How does a binder hold on to a surface where greasy and polar side chains lie side by side? That was the problem posed by this site on a bacterial cytoplasmic protein, a patch of helix and loop where leucines and a phenylalanine sat among charged and hydrogen-bonding neighbours. The binder was a nanobody, numbered here sequentially along its chain. All structures and binding effects were computed, not measured, and may be mistaken.

The target sequence: MKPVPKYLLVAFQGEQMCFVHVLLNALDMHSRGLEVRIIMEGMATQLVTILGYDSHAFAALYNEVKAKGLVEGVCRACATRTGAVESTEAQGLAFLSDISGHPSLARYLQNGWTVLTF

The starting nanobody: DVQLVESGGGVVQPGGSLRLSCVASGYTSGLVFMGWYRQAPGKEREKVAHILLNRFIYYADSAKGRFTISRDESKNTVYLQMNSLRPEDTAAYYCRAVDIETGETYWGQGTLVTVSS

At the outset, the binder's CDR1 placed Phe33 against the target's Ala60. CDR2 contributed Leu52, Leu53 and Phe56, and CDR3 contributed Val98 and Ile100. This was the first working design, and each variant was built on and compared with the best design to that point.

## Position 55, valine

R55V was predicted to be harmless, but no help. The binder's Arg55, in CDR2, had only grazed the target's Ser31, and the shorter valine made no lasting contact. The binder's Ile100 also left the target's Phe58, at no evident cost. The working design stayed.

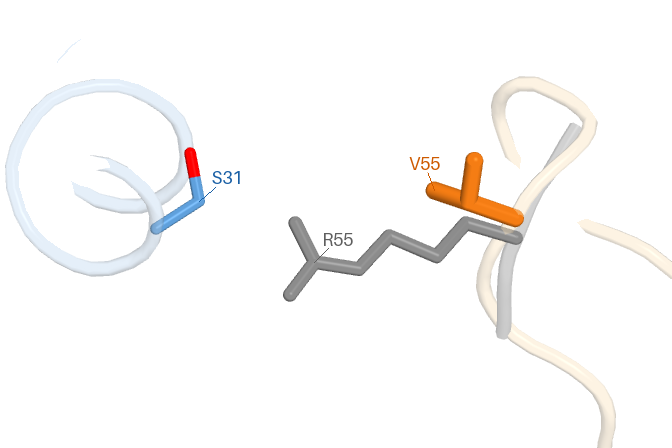
R55V near the target's Ser31, with the old side chain gray, the new one orange and target residues blue. The close-ups each come from a single predicted structure, whose polar contacts are dashed; some don't hold up in repeat predictions, and the text doesn't count them.

## Positions 52 and 55

With L52T/R55L, the modelled interface deteriorated, and the binder could not be placed reliably. Its Leu52 had nestled among the target's Ala60, Leu61 and Glu64. A shorter, polar threonine might fill that space poorly, although this pair alone could not assign blame.

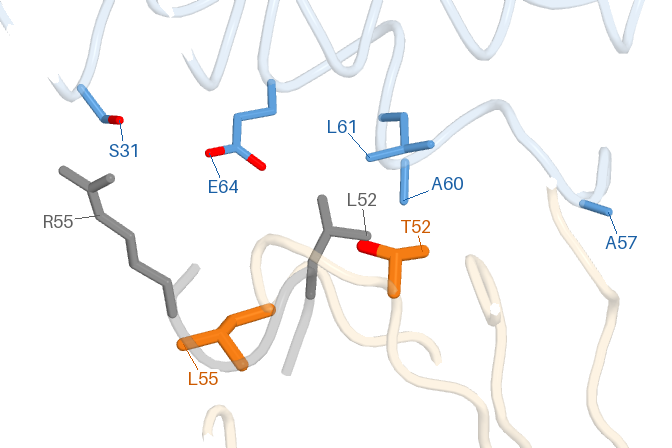
L52T/R55L with the target's Ser31, Ala57, Ala60, Leu61 and Glu64.

## Positions 52 and 103

L52M/G103E was predicted to be harmful, leaving the binding pose uncertain. It replaced the branched Leu52 with a flexible chain and put a charge in CDR3, where Gly103 had skimmed the target's Ala57 and Phe58. Either could have been responsible, and neither was kept.

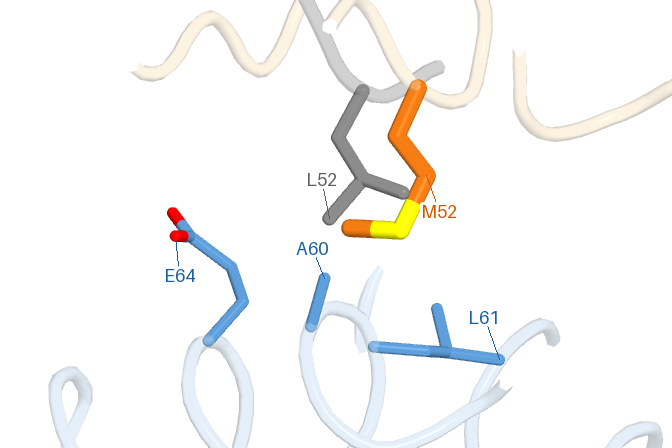
L52M with the target's Ala60, Leu61 and Glu64.

## Position 55, leucine

R55L alone left the modelled interface essentially unchanged and was not adopted. Leucine brushed the target's Ser31 much as arginine had. This pointed to L52T as the likelier culprit in the earlier pair.

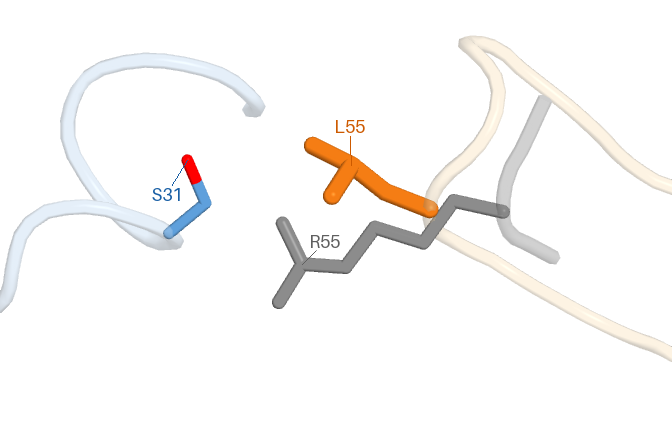
R55L beside the target's Ser31.

## Positions 53 and 56

The modelled interface deteriorated under L53M/F56N, with no dependable pose. The binder's Leu53 had rested against the target's Leu24 and Leu27, while its Phe56 spanned Leu27, Glu64 and Lys68. Exchanging a broad ring for a small amide plausibly removed useful packing, but the methionine's share was unknown.

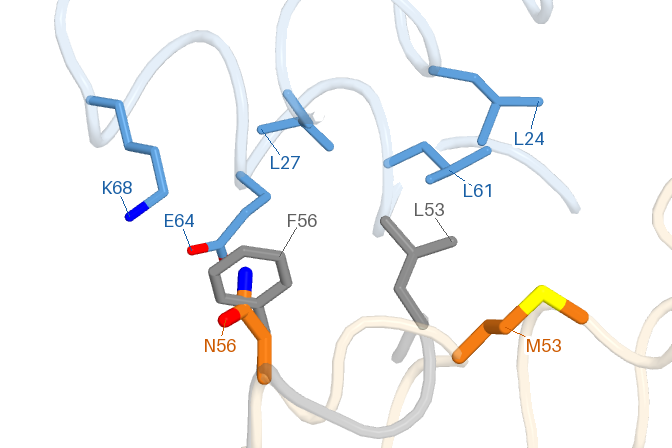
L53M/F56N, laid onto the earlier design's pose, with the target's Leu24, Leu27, Leu61, Glu64 and Lys68.

## Position 103, glutamine

G103Q improved the modelled interface greatly. Where glycine had offered almost nothing, the binder's Gln103 hydrogen-bonded to the target's Gln16 and lay against Met17 and Phe58. Glutamine seemed suited to this mixed patch, its methylenes covering nonpolar surface while its neutral amide found a polar partner. This became the working design.

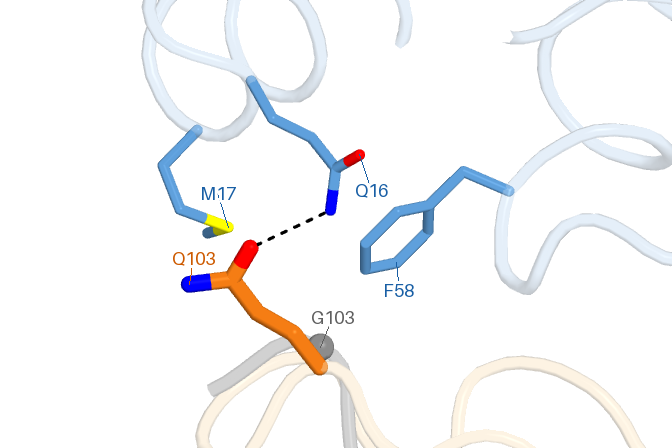
G103Q with the target's Gln16, Met17 and Phe58.

## Position 56, leucine

F56L was predicted to be very harmful, and no reliable pose emerged. Leucine kept the binder's side chain hydrophobic, but apparently that was not enough. A flat ring may be needed to bridge the target's Leu27 and the carbon stems of Glu64 and Lys68.

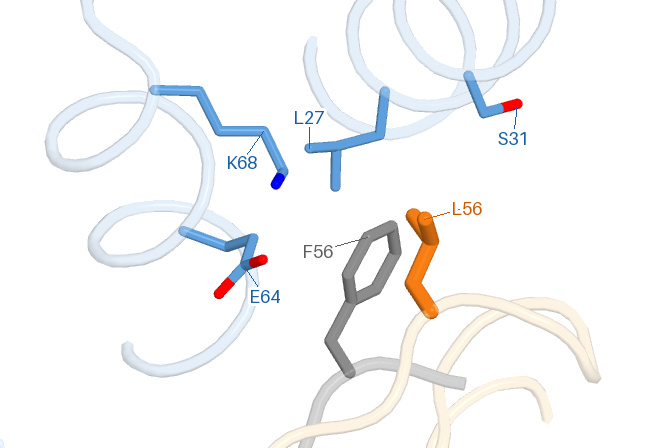
F56L with the target's Leu27, Ser31, Glu64 and Lys68.

## Position 105, phenylalanine

With T105F, the modelled interface deteriorated sharply. Thr105, in CDR3, had scarcely reached the target's Ala57. The ring pressed against it, and the binder's Arg55 closed on Ser31. However, the binder's Gln103 lost its hydrogen bond to Gln16, and Ile100 left Val20. The local gain seemingly came at the expense of the rest of the loop.

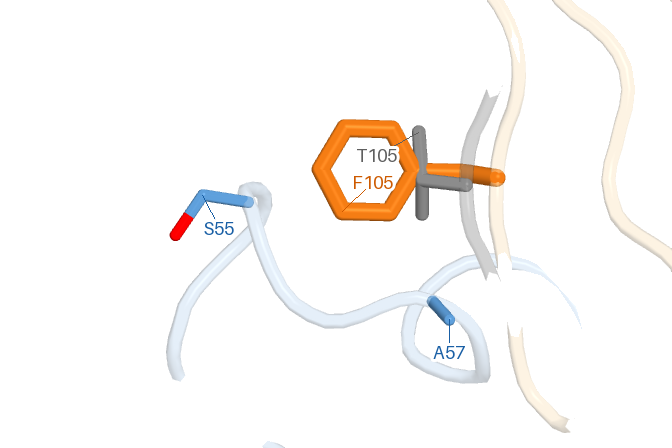
T105F with the target's Ser55 and Ala57.

## Position 105, tryptophan

T105W was also predicted to be harmful, though less severely. The indole hydrogen-bonded to the backbone of the target's Ser55 and leaned on His56 and Ala57. The binder's Leu53 and Arg55 also gained contact with Leu27 and Ser31, respectively. These added contacts did not explain the decline, and threonine stayed.

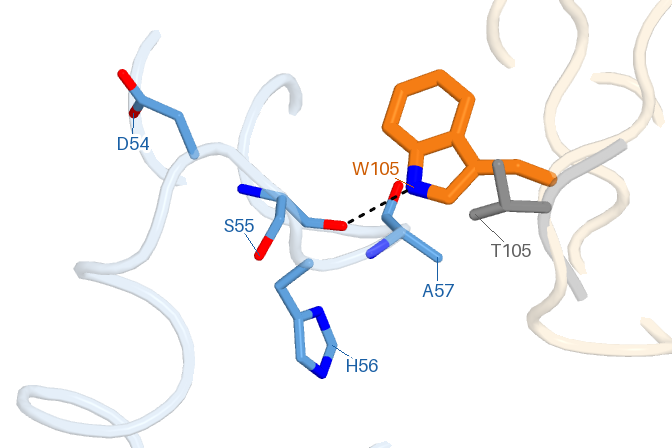
T105W with the target's Asp54, Ser55, His56 and Ala57.

## Position 50, phenylalanine

H50F made the modelled interface deteriorate badly, and the binder's placement became doubtful. His50, in CDR2, had made only a glancing contact with the target's Ala60. Perhaps its size or polarity helped shape the binder's own surface, but so faint a contact could not account for the result.

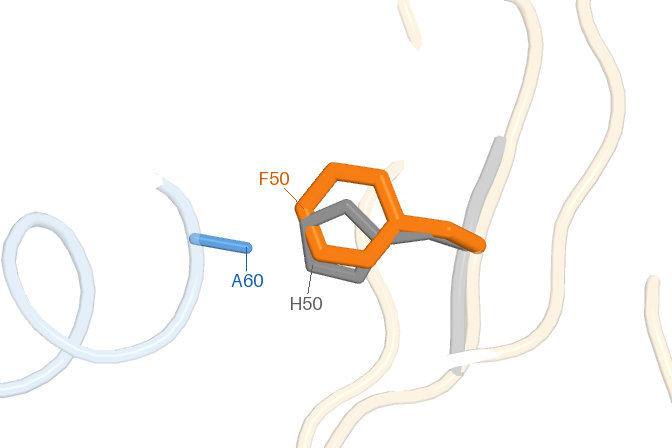
H50F, laid onto the earlier design's pose, near the target's Ala60.

## Positions 55 and 56, lysine and tyrosine

R55K/F56Y was predicted to be helpful. The binder's Arg55 had by now formed a hydrogen bond to the target's Ser31, which lysine merely grazed. Tyr56 preserved the ring's contacts with Leu27, Glu64 and Lys68. Its hydroxyl might suit those charged neighbours, but no new hydrogen bond appeared, and neither substitution could be credited alone. Both entered the working design.

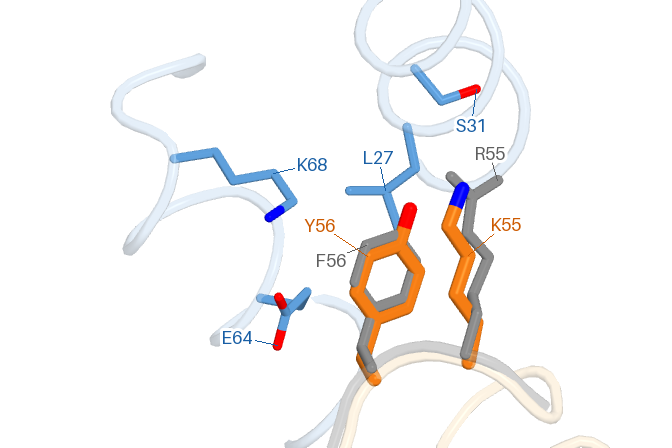
R55K/F56Y with the target's Leu27, Ser31, Glu64 and Lys68.

## Position 105, aspartate

T105D was predicted to do serious harm. Aspartate only skirted the target's Ser55 and Ala57, and the bond from the binder's Gln103 to the target's Gln16 disappeared, as it had with phenylalanine. A charge without a partner may have unsettled the loop.

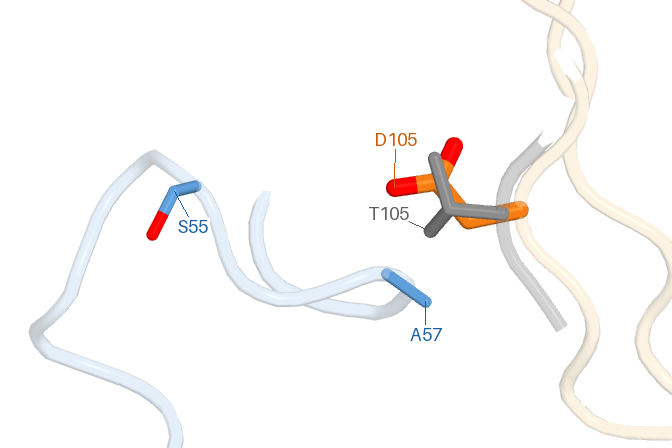
T105D with the target's Ser55 and Ala57.

## Position 98, isoleucine

The modelled interface deteriorated markedly with V98I. The binder's Val98 had fitted against the target's Ala57 and Phe58, but isoleucine kept only Ala57. Elsewhere in the binder, Leu52 lost Ala60, Ile100 lost Phe58, and Arg96 lost a hydrogen bond to the backbone of Ser55, although Leu53 gained Leu27. One extra carbon apparently sufficed to disturb a snug fit.

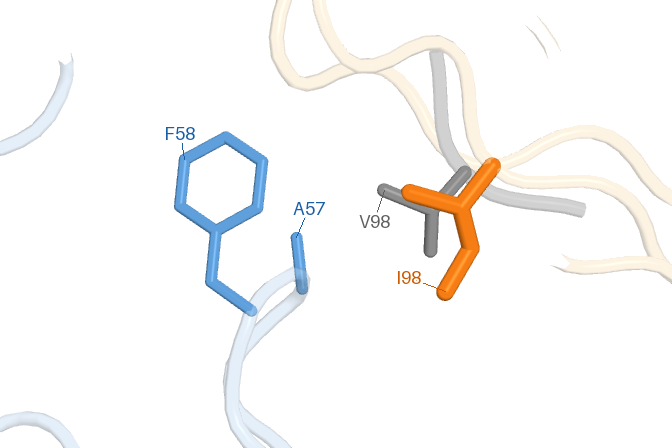
V98I with the target's Ala57 and Phe58.

## Positions 55 and 56, threonine and asparagine

K55T/Y56N was predicted to be severely harmful and yielded no trustworthy pose. The binder's Lys55 had hardly engaged the target's Ser31, whereas Tyr56 had covered Leu27, Glu64 and Lys68. Given the earlier tolerance at position 55 and the result with F56L, losing the ring was the likelier cause.

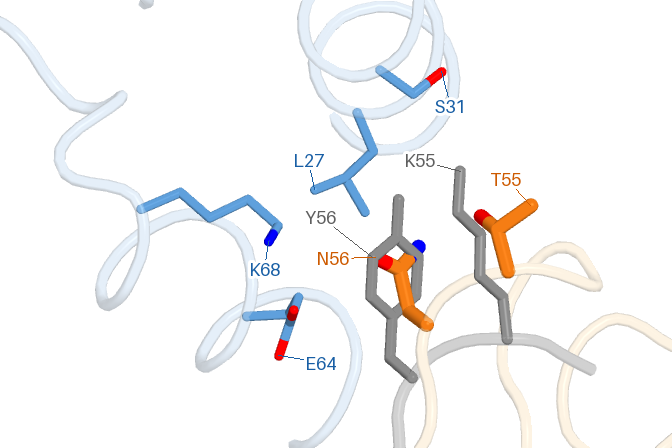
K55T/Y56N with the target's Leu27, Ser31, Glu64 and Lys68.

## Position 52, methionine

On its own, L52M caused the modelled interface to deteriorate steeply, with no settled pose. Methionine is hydrophobic and similar in volume to leucine, so the target's Ala60, Leu61 and Glu64 seemed to favor leucine's particular branched shape. This substitution might also have accounted for the decline with L52M/G103E, leaving glutamate's effect unresolved.

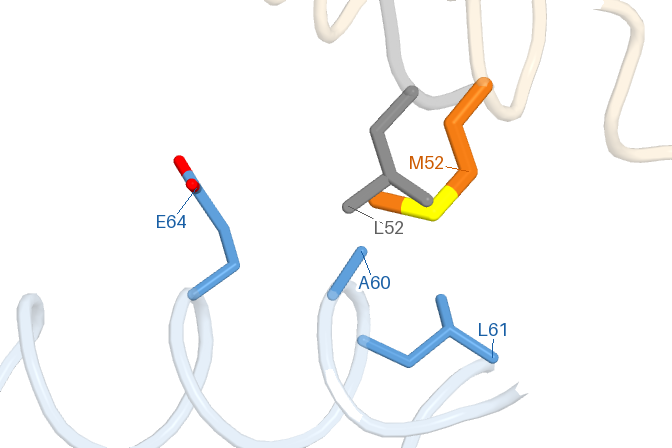
L52M with the target's Ala60, Leu61 and Glu64.

## Position 105, alanine

With T105A, the modelled interface improved. Alanine touched the target's Ala57 as lightly as threonine had, and the binder's Ile100 gave up Leu24, so the contacts offered no clear explanation. Considering the two rings and aspartate as well, a small, uncharged side chain may have let CDR3 settle best. The substitution was kept.

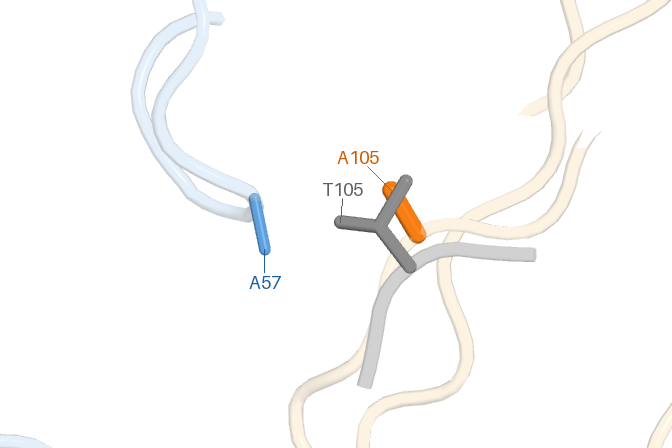
T105A beside the target's Ala57.

## What the target wants

The best design overall carried R55K/F56Y/G103Q/T105A. Its modelled interface was greatly improved over the start, and its pose was predicted with confidence.

The final nanobody: DVQLVESGGGVVQPGGSLRLSCVASGYTSGLVFMGWYRQAPGKEREKVAHILLNKYIYYADSAKGRFTISRDESKNTVYLQMNSLRPEDTAAYYCRAVDIETQEAYWGQGTLVTVSS

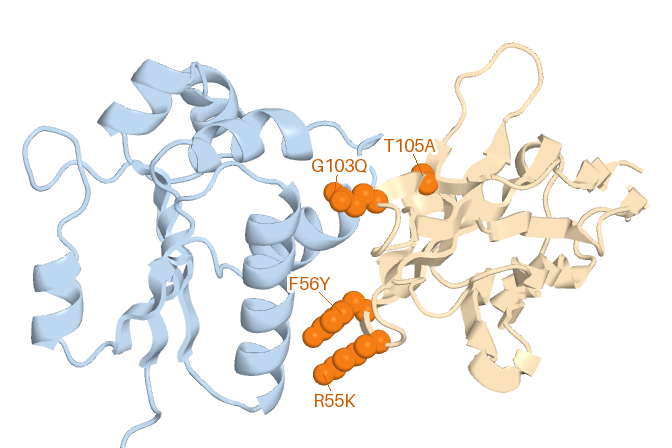
The whole final complex, with the target pale blue, the binder pale orange and side chains that differ from the start as orange spheres.

In the binder's CDR2, the predictions favored leucine at 52, against the target's Ala60, Leu61 and Glu64, and an aromatic ring at 56, across Leu27, Glu64 and Lys68. In CDR3, they favored compact valine at 98, against Ala57 and Phe58, and glutamine at 103, bonding to Gln16 while covering Met17 and Phe58. The binder's Phe33, Leu53 and Ile100 added nonpolar contacts and its Arg96 bonded to the target's backbone, though none was tested alone. Position 55 appeared tolerant.

The predictions argued against removing the ring at 56, reshaping Leu52, enlarging Val98 or putting phenylalanine at 50. At 105, they disfavored bulky rings and a negative charge, even when contacts were added, and preferred a small, neutral side chain.